The starting design is a 75-residue helical minibinder modelled against a Bacteroidales protein that contains a Fibrobacter succinogenes major paralogous domain.

Target sequence: MKNLFYSFIVLIFTIGTNCFAQTVSGNKDGHDYVDLGLPSGRLWATCNVGATKPIEYGDYFAWGETEPKKEYSWNNYKWGKDDGQFMTKYCTKDSEGIVDNKKELEKIDDAAYVNWGGAWRTPTAKDEEELLEGCVWEWTNNYDGTGVAGRVGFSKTNTNIIFLPAAGSISGKENSTAGSEGFYWSSSLFKNTMNGSYYLCFANYYIDWRGNKRFAGKSVRAVINEDIASSKTSSKKKKKSK

Starting design: METKEERREEIKEIMKELFEAIKKNPKGFYITRKDLKEVFGDVDSDEMVEKLFDALGSGNLKAFMEAVEKYAKEL

The predicted pose of the binder on its target:
């Protein structure tokens, strides 16, 4: 047998996992966060942008747009033309758009920053990879008795959890995956094609990251931008070093 | 020493067992990209990962094993 079955042995079996409430470590600018003990010290919001509770789907944003829409298509995507063949911002390839070499969302185009302000931002692809690897993930069809499906991330480091509802994704006017899949934008441009960006995704059989078309309406789960280590370094930097 | 054909047959057996395990207990089992790298070796094809996950999600064992066999042959 391959080592793969040893990897599956570390999956959490939990009596009463459907009864776990979202843990809260604090509040910043009116939004709750959880500390999952991640290597970066990154703090994650306990609900999606546009939501006020963990079980609410929140708003959906095309990548680099800051307001929700009724329809999501290349025709109404802010940063693309020619049916997604030509990007007008966030492009590193001259065959695919206007090259500006911007690979991460600027604040003005960041739905988390624009809607929540302050220290909040959309997670980078590295932030989402860290979350994925920092937790063991359980699927539930009935989070905390609410009837809401999604993934519960159990921190590998502490006793805290994060709930990500299976909010689906919108293409055109339809959200055919609500209740069965989750799609969470990162701030990071896809490496392979300029009309794509990275996102965390899951269903009841997998959790992964992908790069796909920027026009689609997906969820945003904000993080706090400030690094605890950087905060301490900033104090010392004021005095002497740089 | 493991031949290429022996490796391909082992990959097919493991992936079939994963399919059945997830079908039996979808709350307790899931696959990540790291798991696929462990089975298929170093994987740098986003297309392969996405195709295998989509086939797994179809719930169709035949379609899933056809995708597994395709990518096992490319090793």
């Amino acid at each position: 047998m391959k080592n793969l079955f040893y990897s599956f042995i570390v999956l959490i079996f939990t009596i009463g996992t459907n009864c776990f409430a979202q843990t809260v470590s604090g509040n910043k600018d009116g939004h709750d966060y959880v500390d999952l003990g991640l290597p970066s010290g990154r703090l994650w919001a306990t609900c999606n942008v546009g939501a006020t509770k963990p079980i609410e789907y929140g708003d959906y944003f095309a990548w680099g747009e800051t307001e929700p829409k009724k329809e999501y298509s290349w025709n109404n995507y802010k940063w693309g033309k020619d049916d997604g063949q030509f990007m007008t911002k966030y492009c590193t390839k001259d065959s695919e758009g206007i090259v500006d070499n911007k690979k991460e969302l600027e604040k003005i185009d960041d739905a988390a920053y624009v809607n929540w302000g302050g220290a909040w931002r959309t997670p980078t692809a590295k932030d989402e990879e860290e979350l994925l690897e920092g937790c063991v993930w359980e699927w539930t069809n009935n989070y905390d008795g609410t009837g809401v499906a999604g993934r519960v991330g159990f921190s590998k480091t502490n006793t805290n959890i994060i709930f990500l509802p299976a909010a689906g994704s919108i293409s055109g006017k339809e959200n055919s995956t609500a209740g069965s899949e989750g799609f969470y934008w990162s701030s990071s441009l896809f490496k392979n094609t300029m009309n794509g960006s990275y996102y965390l995704c899951f269903a009841n059989y997998y959790i992964d990251w992908r790069g796909n078309k920027r026009f689609a309406g997906k969820s945003v789960r904000a993080v706090i931008n400030e690094d605890i280590a950087s905060s301490k370094t900033s104090s010392k930097k004021k005095k002497k070093s740089k | 020493m493991e031949t290429k054909e022996e490796r391909r047959e082992e990959i097919k057996e493991i992936m079939k067992e994963l399919f059945e395990a997830i079908k039996k207990n979808p709350k307790g089992f899931y696959i990540t990209r790291k798991d696929l790298k462990e089975v298929f070796g170093d994987v740098d094809s986003d297309e392969m990962v996405e195709k295998l996950f989509d086939a797994l999600g179809s719930g169709n064992l035949k379609a899933f094993m056809e995708a597994v066999e395709k990518y096992a042959k490319e090793l």

All binding effects described here come from computed models of the complex, and neither structures nor outcomes have been measured.

The loop after the binder's first helix runs along the target's strands. Binder I31 makes backbone hydrogen bonds with target Y205 and I207, while binder Y30 lies against W137, R151, Y205 and I207. Binder R33, in helix 2, pairs with target D208, and helix 3 covers target Y205, Y206 and R210. Parts of helices 1 and 2 also meet the target's hydrophobic N-terminal segment at L4, F5 and F8. Each variant mutates the incumbent, the best binder so far, and is compared with it.

E38->Y ranks better and becomes the incumbent. In helix 2, the glutamate's hydrogen bond to target S7 gives way to a ring resting against target L4 and F8, and an aromatic side chain plausibly suits that greasy surface better than a charge. Binder E10 and G28 also gain hydrogen bonds to the backbone of target M1 and I12, respectively, and binder Y30 reaches I12.

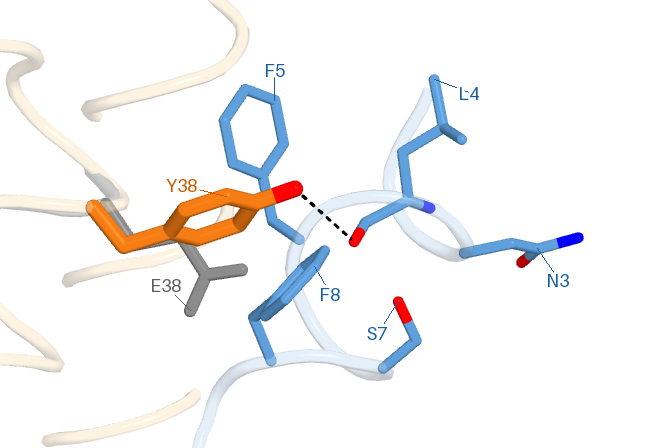
E38->Y beside target L4, S7 and F8, with the old side chain in gray, the new one in orange and target residues in blue. Each close-up shows one of several predicted models, with close polar atoms joined by dashes; only those that persist from model to model count as bonds in the text.

L56->V is disfavored by the calculation. Both side chains touch target Y205 from helix 3, but the shorter, beta-branched valine probably covers the ring less well and is less suited to a helix. The new E10 and G28 hydrogen bonds disappear too.

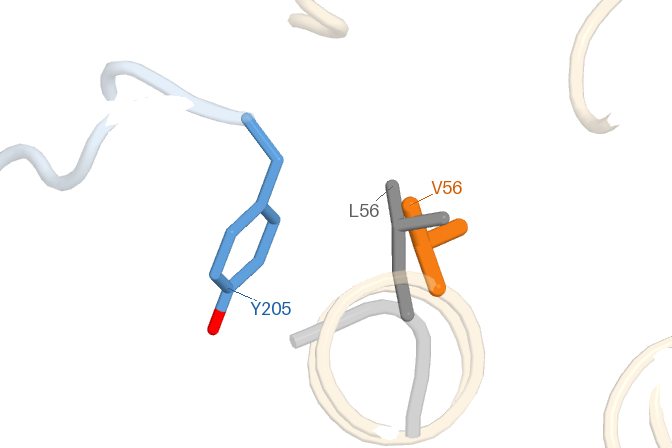
L56->V beside target Y205.

D35->F ranks far worse. The helix 2 aspartate only grazes target F8, I9 and V10, and with phenylalanine the binder can no longer be placed reliably. Those hydrophobic neighbors might seem to invite a ring, but there may be no room for one, or the binder may need the aspartate for its own shape.

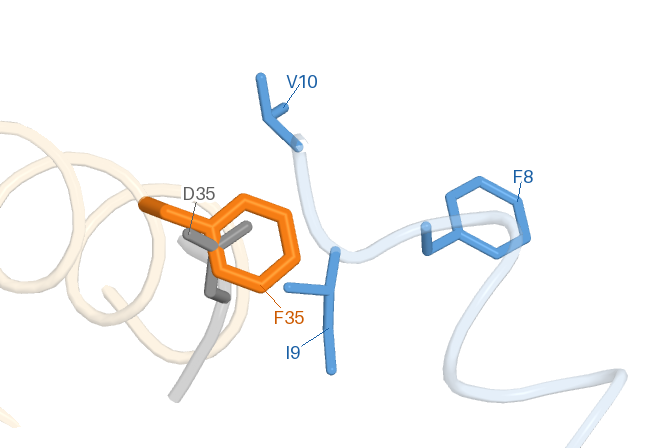
D35->F laid onto the incumbent's pose, near target F8, I9 and V10.

K34->M leaves the ranking about where it was. The helix 2 lysine forms a salt bridge with target E133, whereas methionine finds no lasting partner. That charge pair appears dispensable, as does binder E10's bond to target M1, which is also lost.

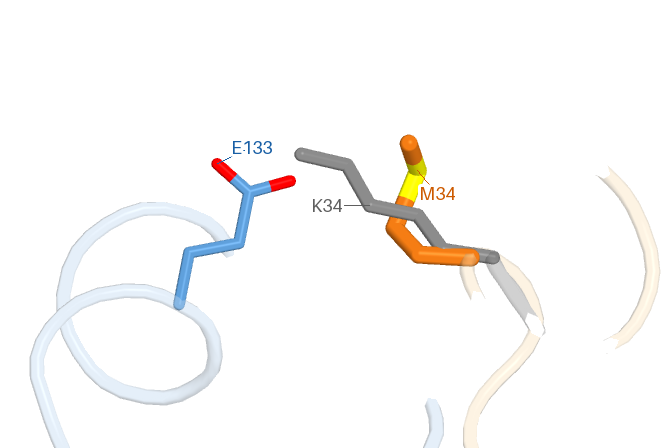
K34->M near target E133.

I14->L + D35->F + Y38->E is predicted to weaken binding greatly. The variant alters the helix 1 residue touching target F5, repeats the phenylalanine at 35 and removes the ring that meets target L4 and F8. No dependable model of the complex emerges. D35->F does comparable damage alone, so the effect of leucine at 14 remains unknown.

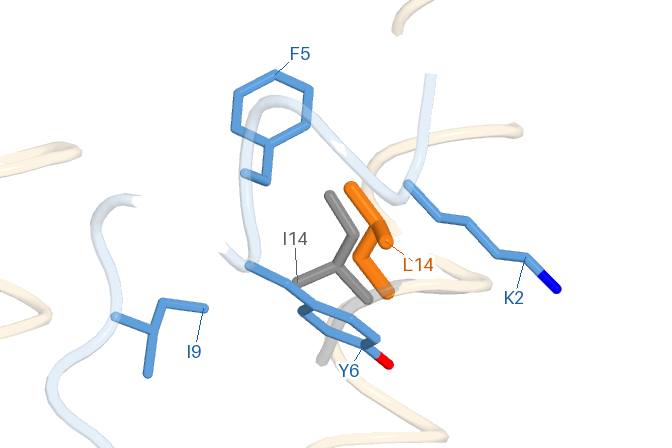
I14->L, with the variant laid onto the incumbent's pose, near target K2, F5, Y6 and I9.

Y30->R is strongly disfavored. This loop tyrosine nestles among target I12, W137, R151, Y205 and I207 and hydrogen-bonds to the W137 backbone. With arginine, the binder's position becomes uncertain. The likely cause is that a flexible, charged chain cannot replace a flat ring in a largely hydrophobic site, especially beside the positive R151.

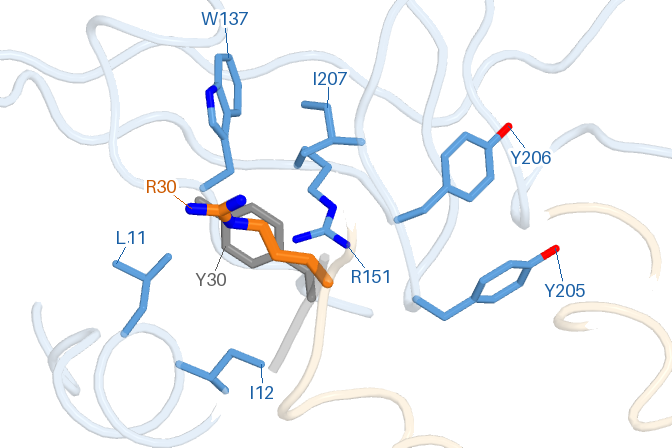
Y30->R among target I12, W137, R151, Y205 and I207.

I14->W ranks worse. Isoleucine touches only target F5, while tryptophan spreads over M1, L4 and F5. However, binder G28 and Y30 lose their hold on target I12, although binder F29 picks it up. The bulky ring may be rearranging the N-terminal segment without improving the overall fit.

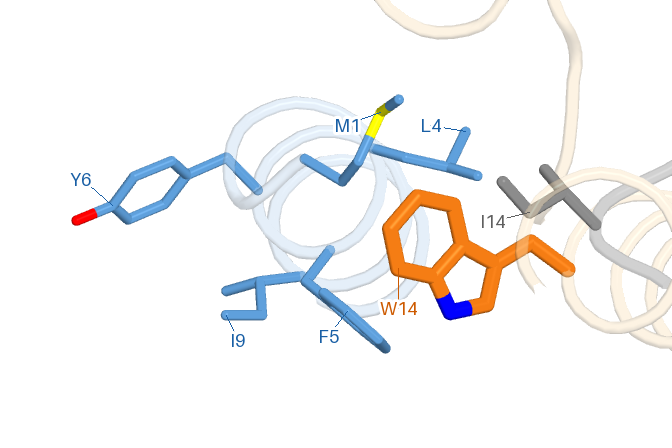
I14->W beside target M1, L4 and F5.

The calculation disfavors D46->F. In helix 3, a hydrogen bond to target N192 is exchanged for contact with target F190, Y198, W209 and R210, and the binder's links to target M1 and I12 loosen. The wider aromatic contact apparently does not repay the loss of a small polar side chain, whose charge may also suit the nearby target R210.

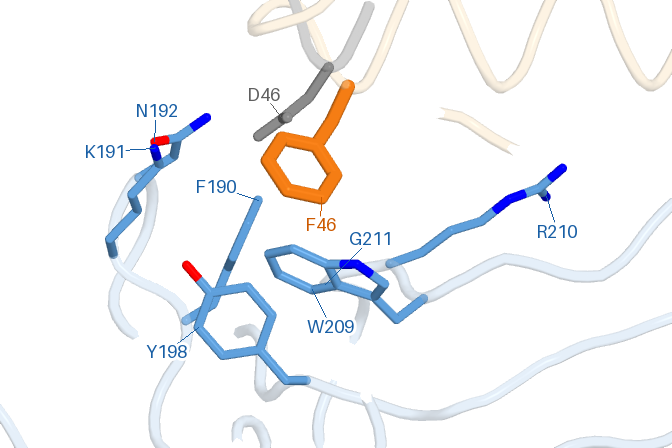
D46->F beside target F190, N192, Y198, W209 and R210.

With E17->R, predicted binding weakens sharply. The helix 1 glutamate merely brushes target K2, yet the arginine variant has no trustworthy placement. Repulsion from that lysine is possible, but so slight a contact does not explain so large a drop.

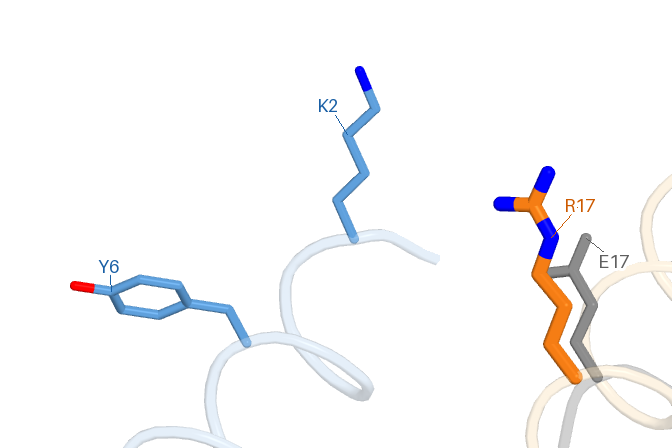
E17->R near target K2 and Y6.

G57->A ranks worse. The helix 3 glycine sits just at the edge of target Y205, and alanine's methyl group makes firmer contact with it. Space may be tight here, so that even a methyl disturbs the fit. Binder F29 also loses contact with target L11.

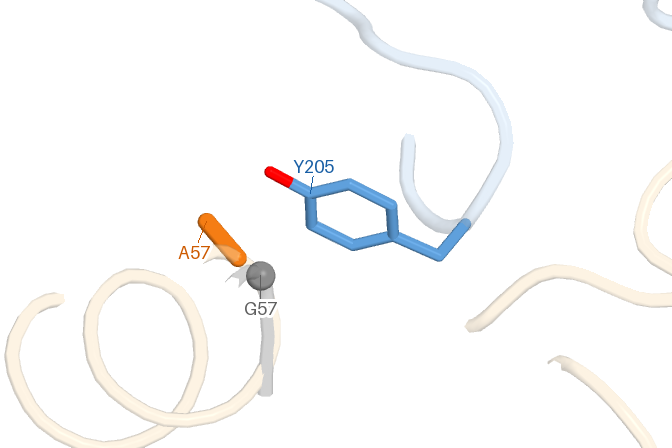
G57->A beside target Y205.

E13->N makes no appreciable difference to the ranking. Asparagine gives up the helix 1 salt bridge to target K2 and gains nothing steady in return, so this charge pair also seems to contribute little. The E10 and G28 hydrogen bonds vanish here as well, which makes their loss a poor explanation for the earlier declines.

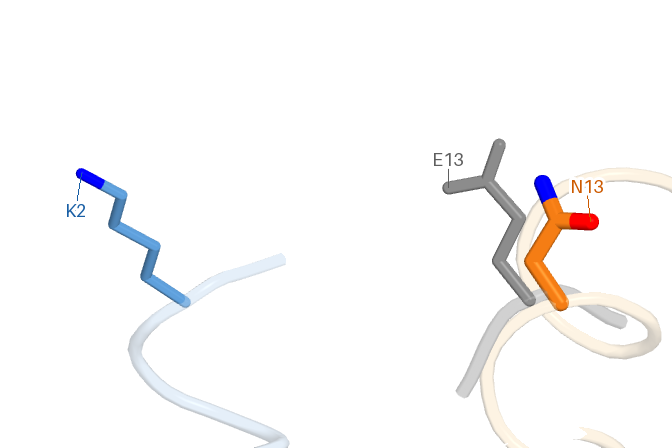
E13->N near target K2.

R33->H is heavily disfavored by the calculation. The arginine lies along target D208 and W209, forming a salt bridge with the first and a hydrogen bond to the backbone of the second. Histidine, shorter and mostly uncharged, probably can do neither, and the complex is no longer modelled with confidence. Unlike the charge pairs at binder 13 and 34, this one appears central.

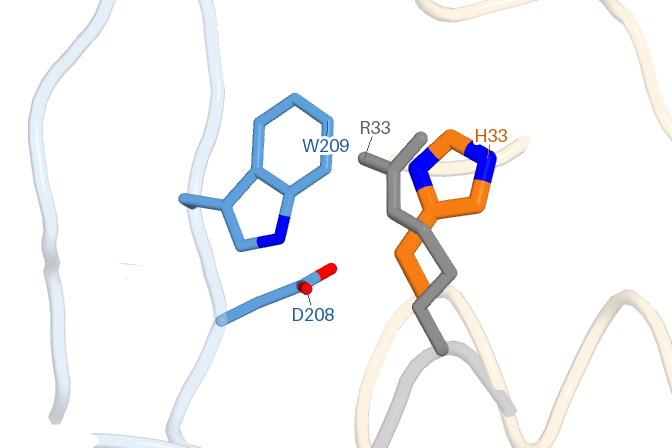
R33->H beside target D208 and W209.

P26->K ranks about level with the incumbent. The loop proline only skims target W139 and N204, and lysine makes no consistent contact, so little seems to depend on this side chain.

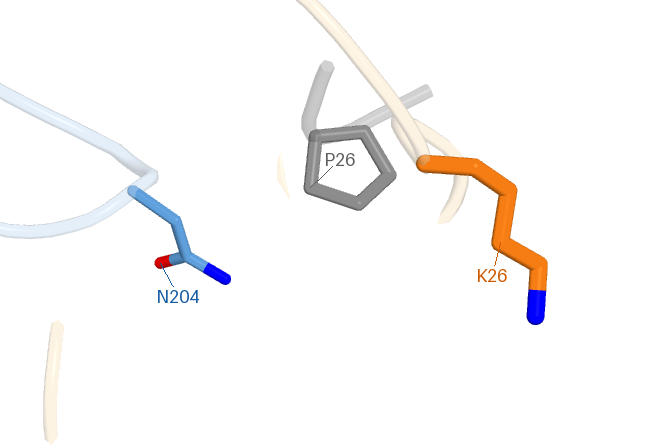
P26->K near target N204.

K27->T is predicted to strengthen binding and is carried forward alongside Y38. The loop lysine has only glancing contact with target N18, E138 and W139, whereas threonine settles against W139. The backbone of binder P26 also gains a hydrogen bond to target N204. A compact, beta-branched residue may help the loop lie extended along the target's strand. The gain comes despite lost contacts with target F5, L11 and I12.

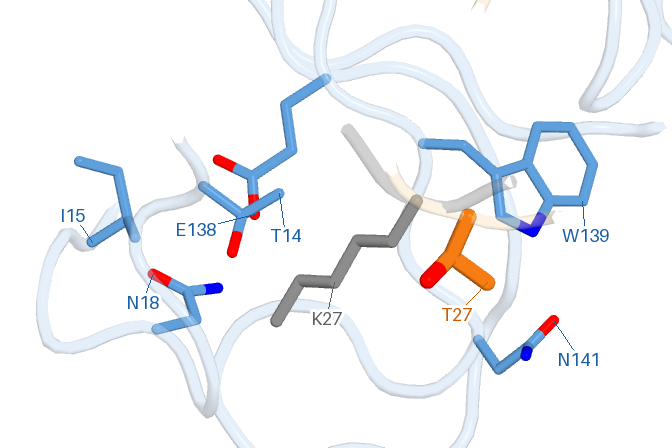
K27->T near target N18, E138 and W139.

E17->D + L18->Y + G28->Y ranks far better and becomes the incumbent. None of the three positions holds a steady target contact beforehand, and the two in helix 1 still have none afterward. In the loop, Y28 now rests against target E138, and the binder shifts. Binder T27 trades its side-chain contact with target W139 for a backbone-to-backbone hydrogen bond. Binder P26 leans on target N204 instead of hydrogen-bonding to it, I31 adds target Y206, and Y30 lets go of target Y205. Closer pairing of the loop with the target's strands could explain the gain, but no single mutation can be credited.

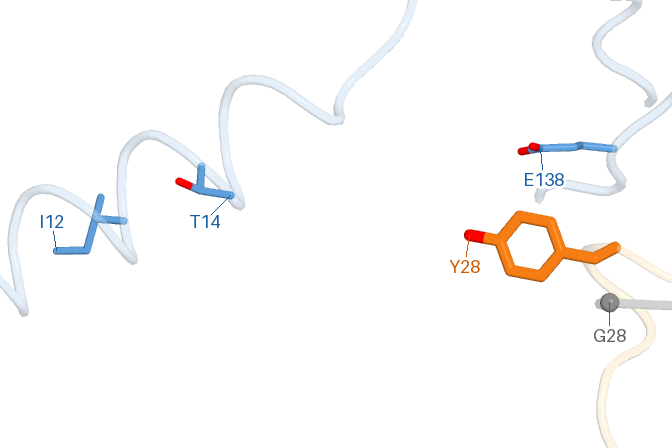
G28->Y near target I12, T14 and E138.

That variant is the best overall. It carries E17->D + L18->Y + K27->T + G28->Y + E38->Y, ranks far better than the starting design and has a confidently predicted interface.

Final design: METKEERREEIKEIMKDYFEAIKKNPTYFYITRKDLKYVFGDVDSDEMVEKLFDALGSGNLKAFMEAVEKYAKEL

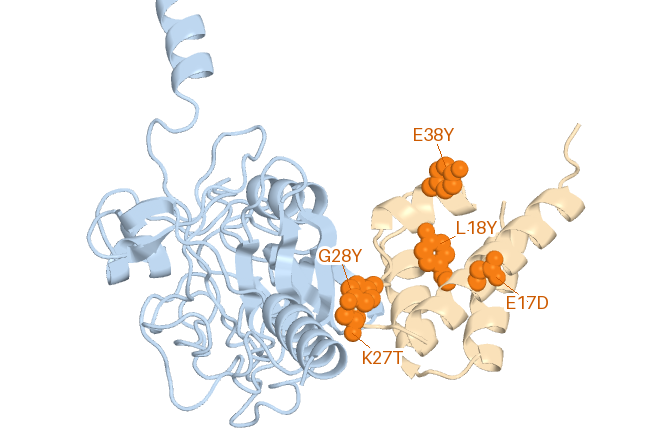
The whole final complex, with the target in pale blue, the binder in pale orange and side chains that differ from the start as orange spheres.

For this target, the predictions favor a binder loop that hydrogen-bonds to the backbone of target W137, W139, Y205 and I207. The clearest side-chain preferences are tyrosine at binder 30, against target W137, R151 and I207, and arginine at 33, reaching target D208 and W209. Threonine is favored at 27, and tyrosine at 28 is supported only together with D17 and Y18. Helix 3 does best with aspartate at 46 for target N192, and with leucine at 56 and glycine at 57 beside target Y205. Binder I22, I31, E50, F53 and D54 also line the interface, but their side chains are untested.

The target's N-terminal segment looks like a less dependable grip: Y38 helps when introduced, yet no steady contact with that segment remains in the final model. The salt bridges at binder 13 and 34 appear expendable. The calculations argue against large aromatics at binder 14, 35 and 46, arginine at 17 or 30, histidine at 33, and either trimming L56 or enlarging G57.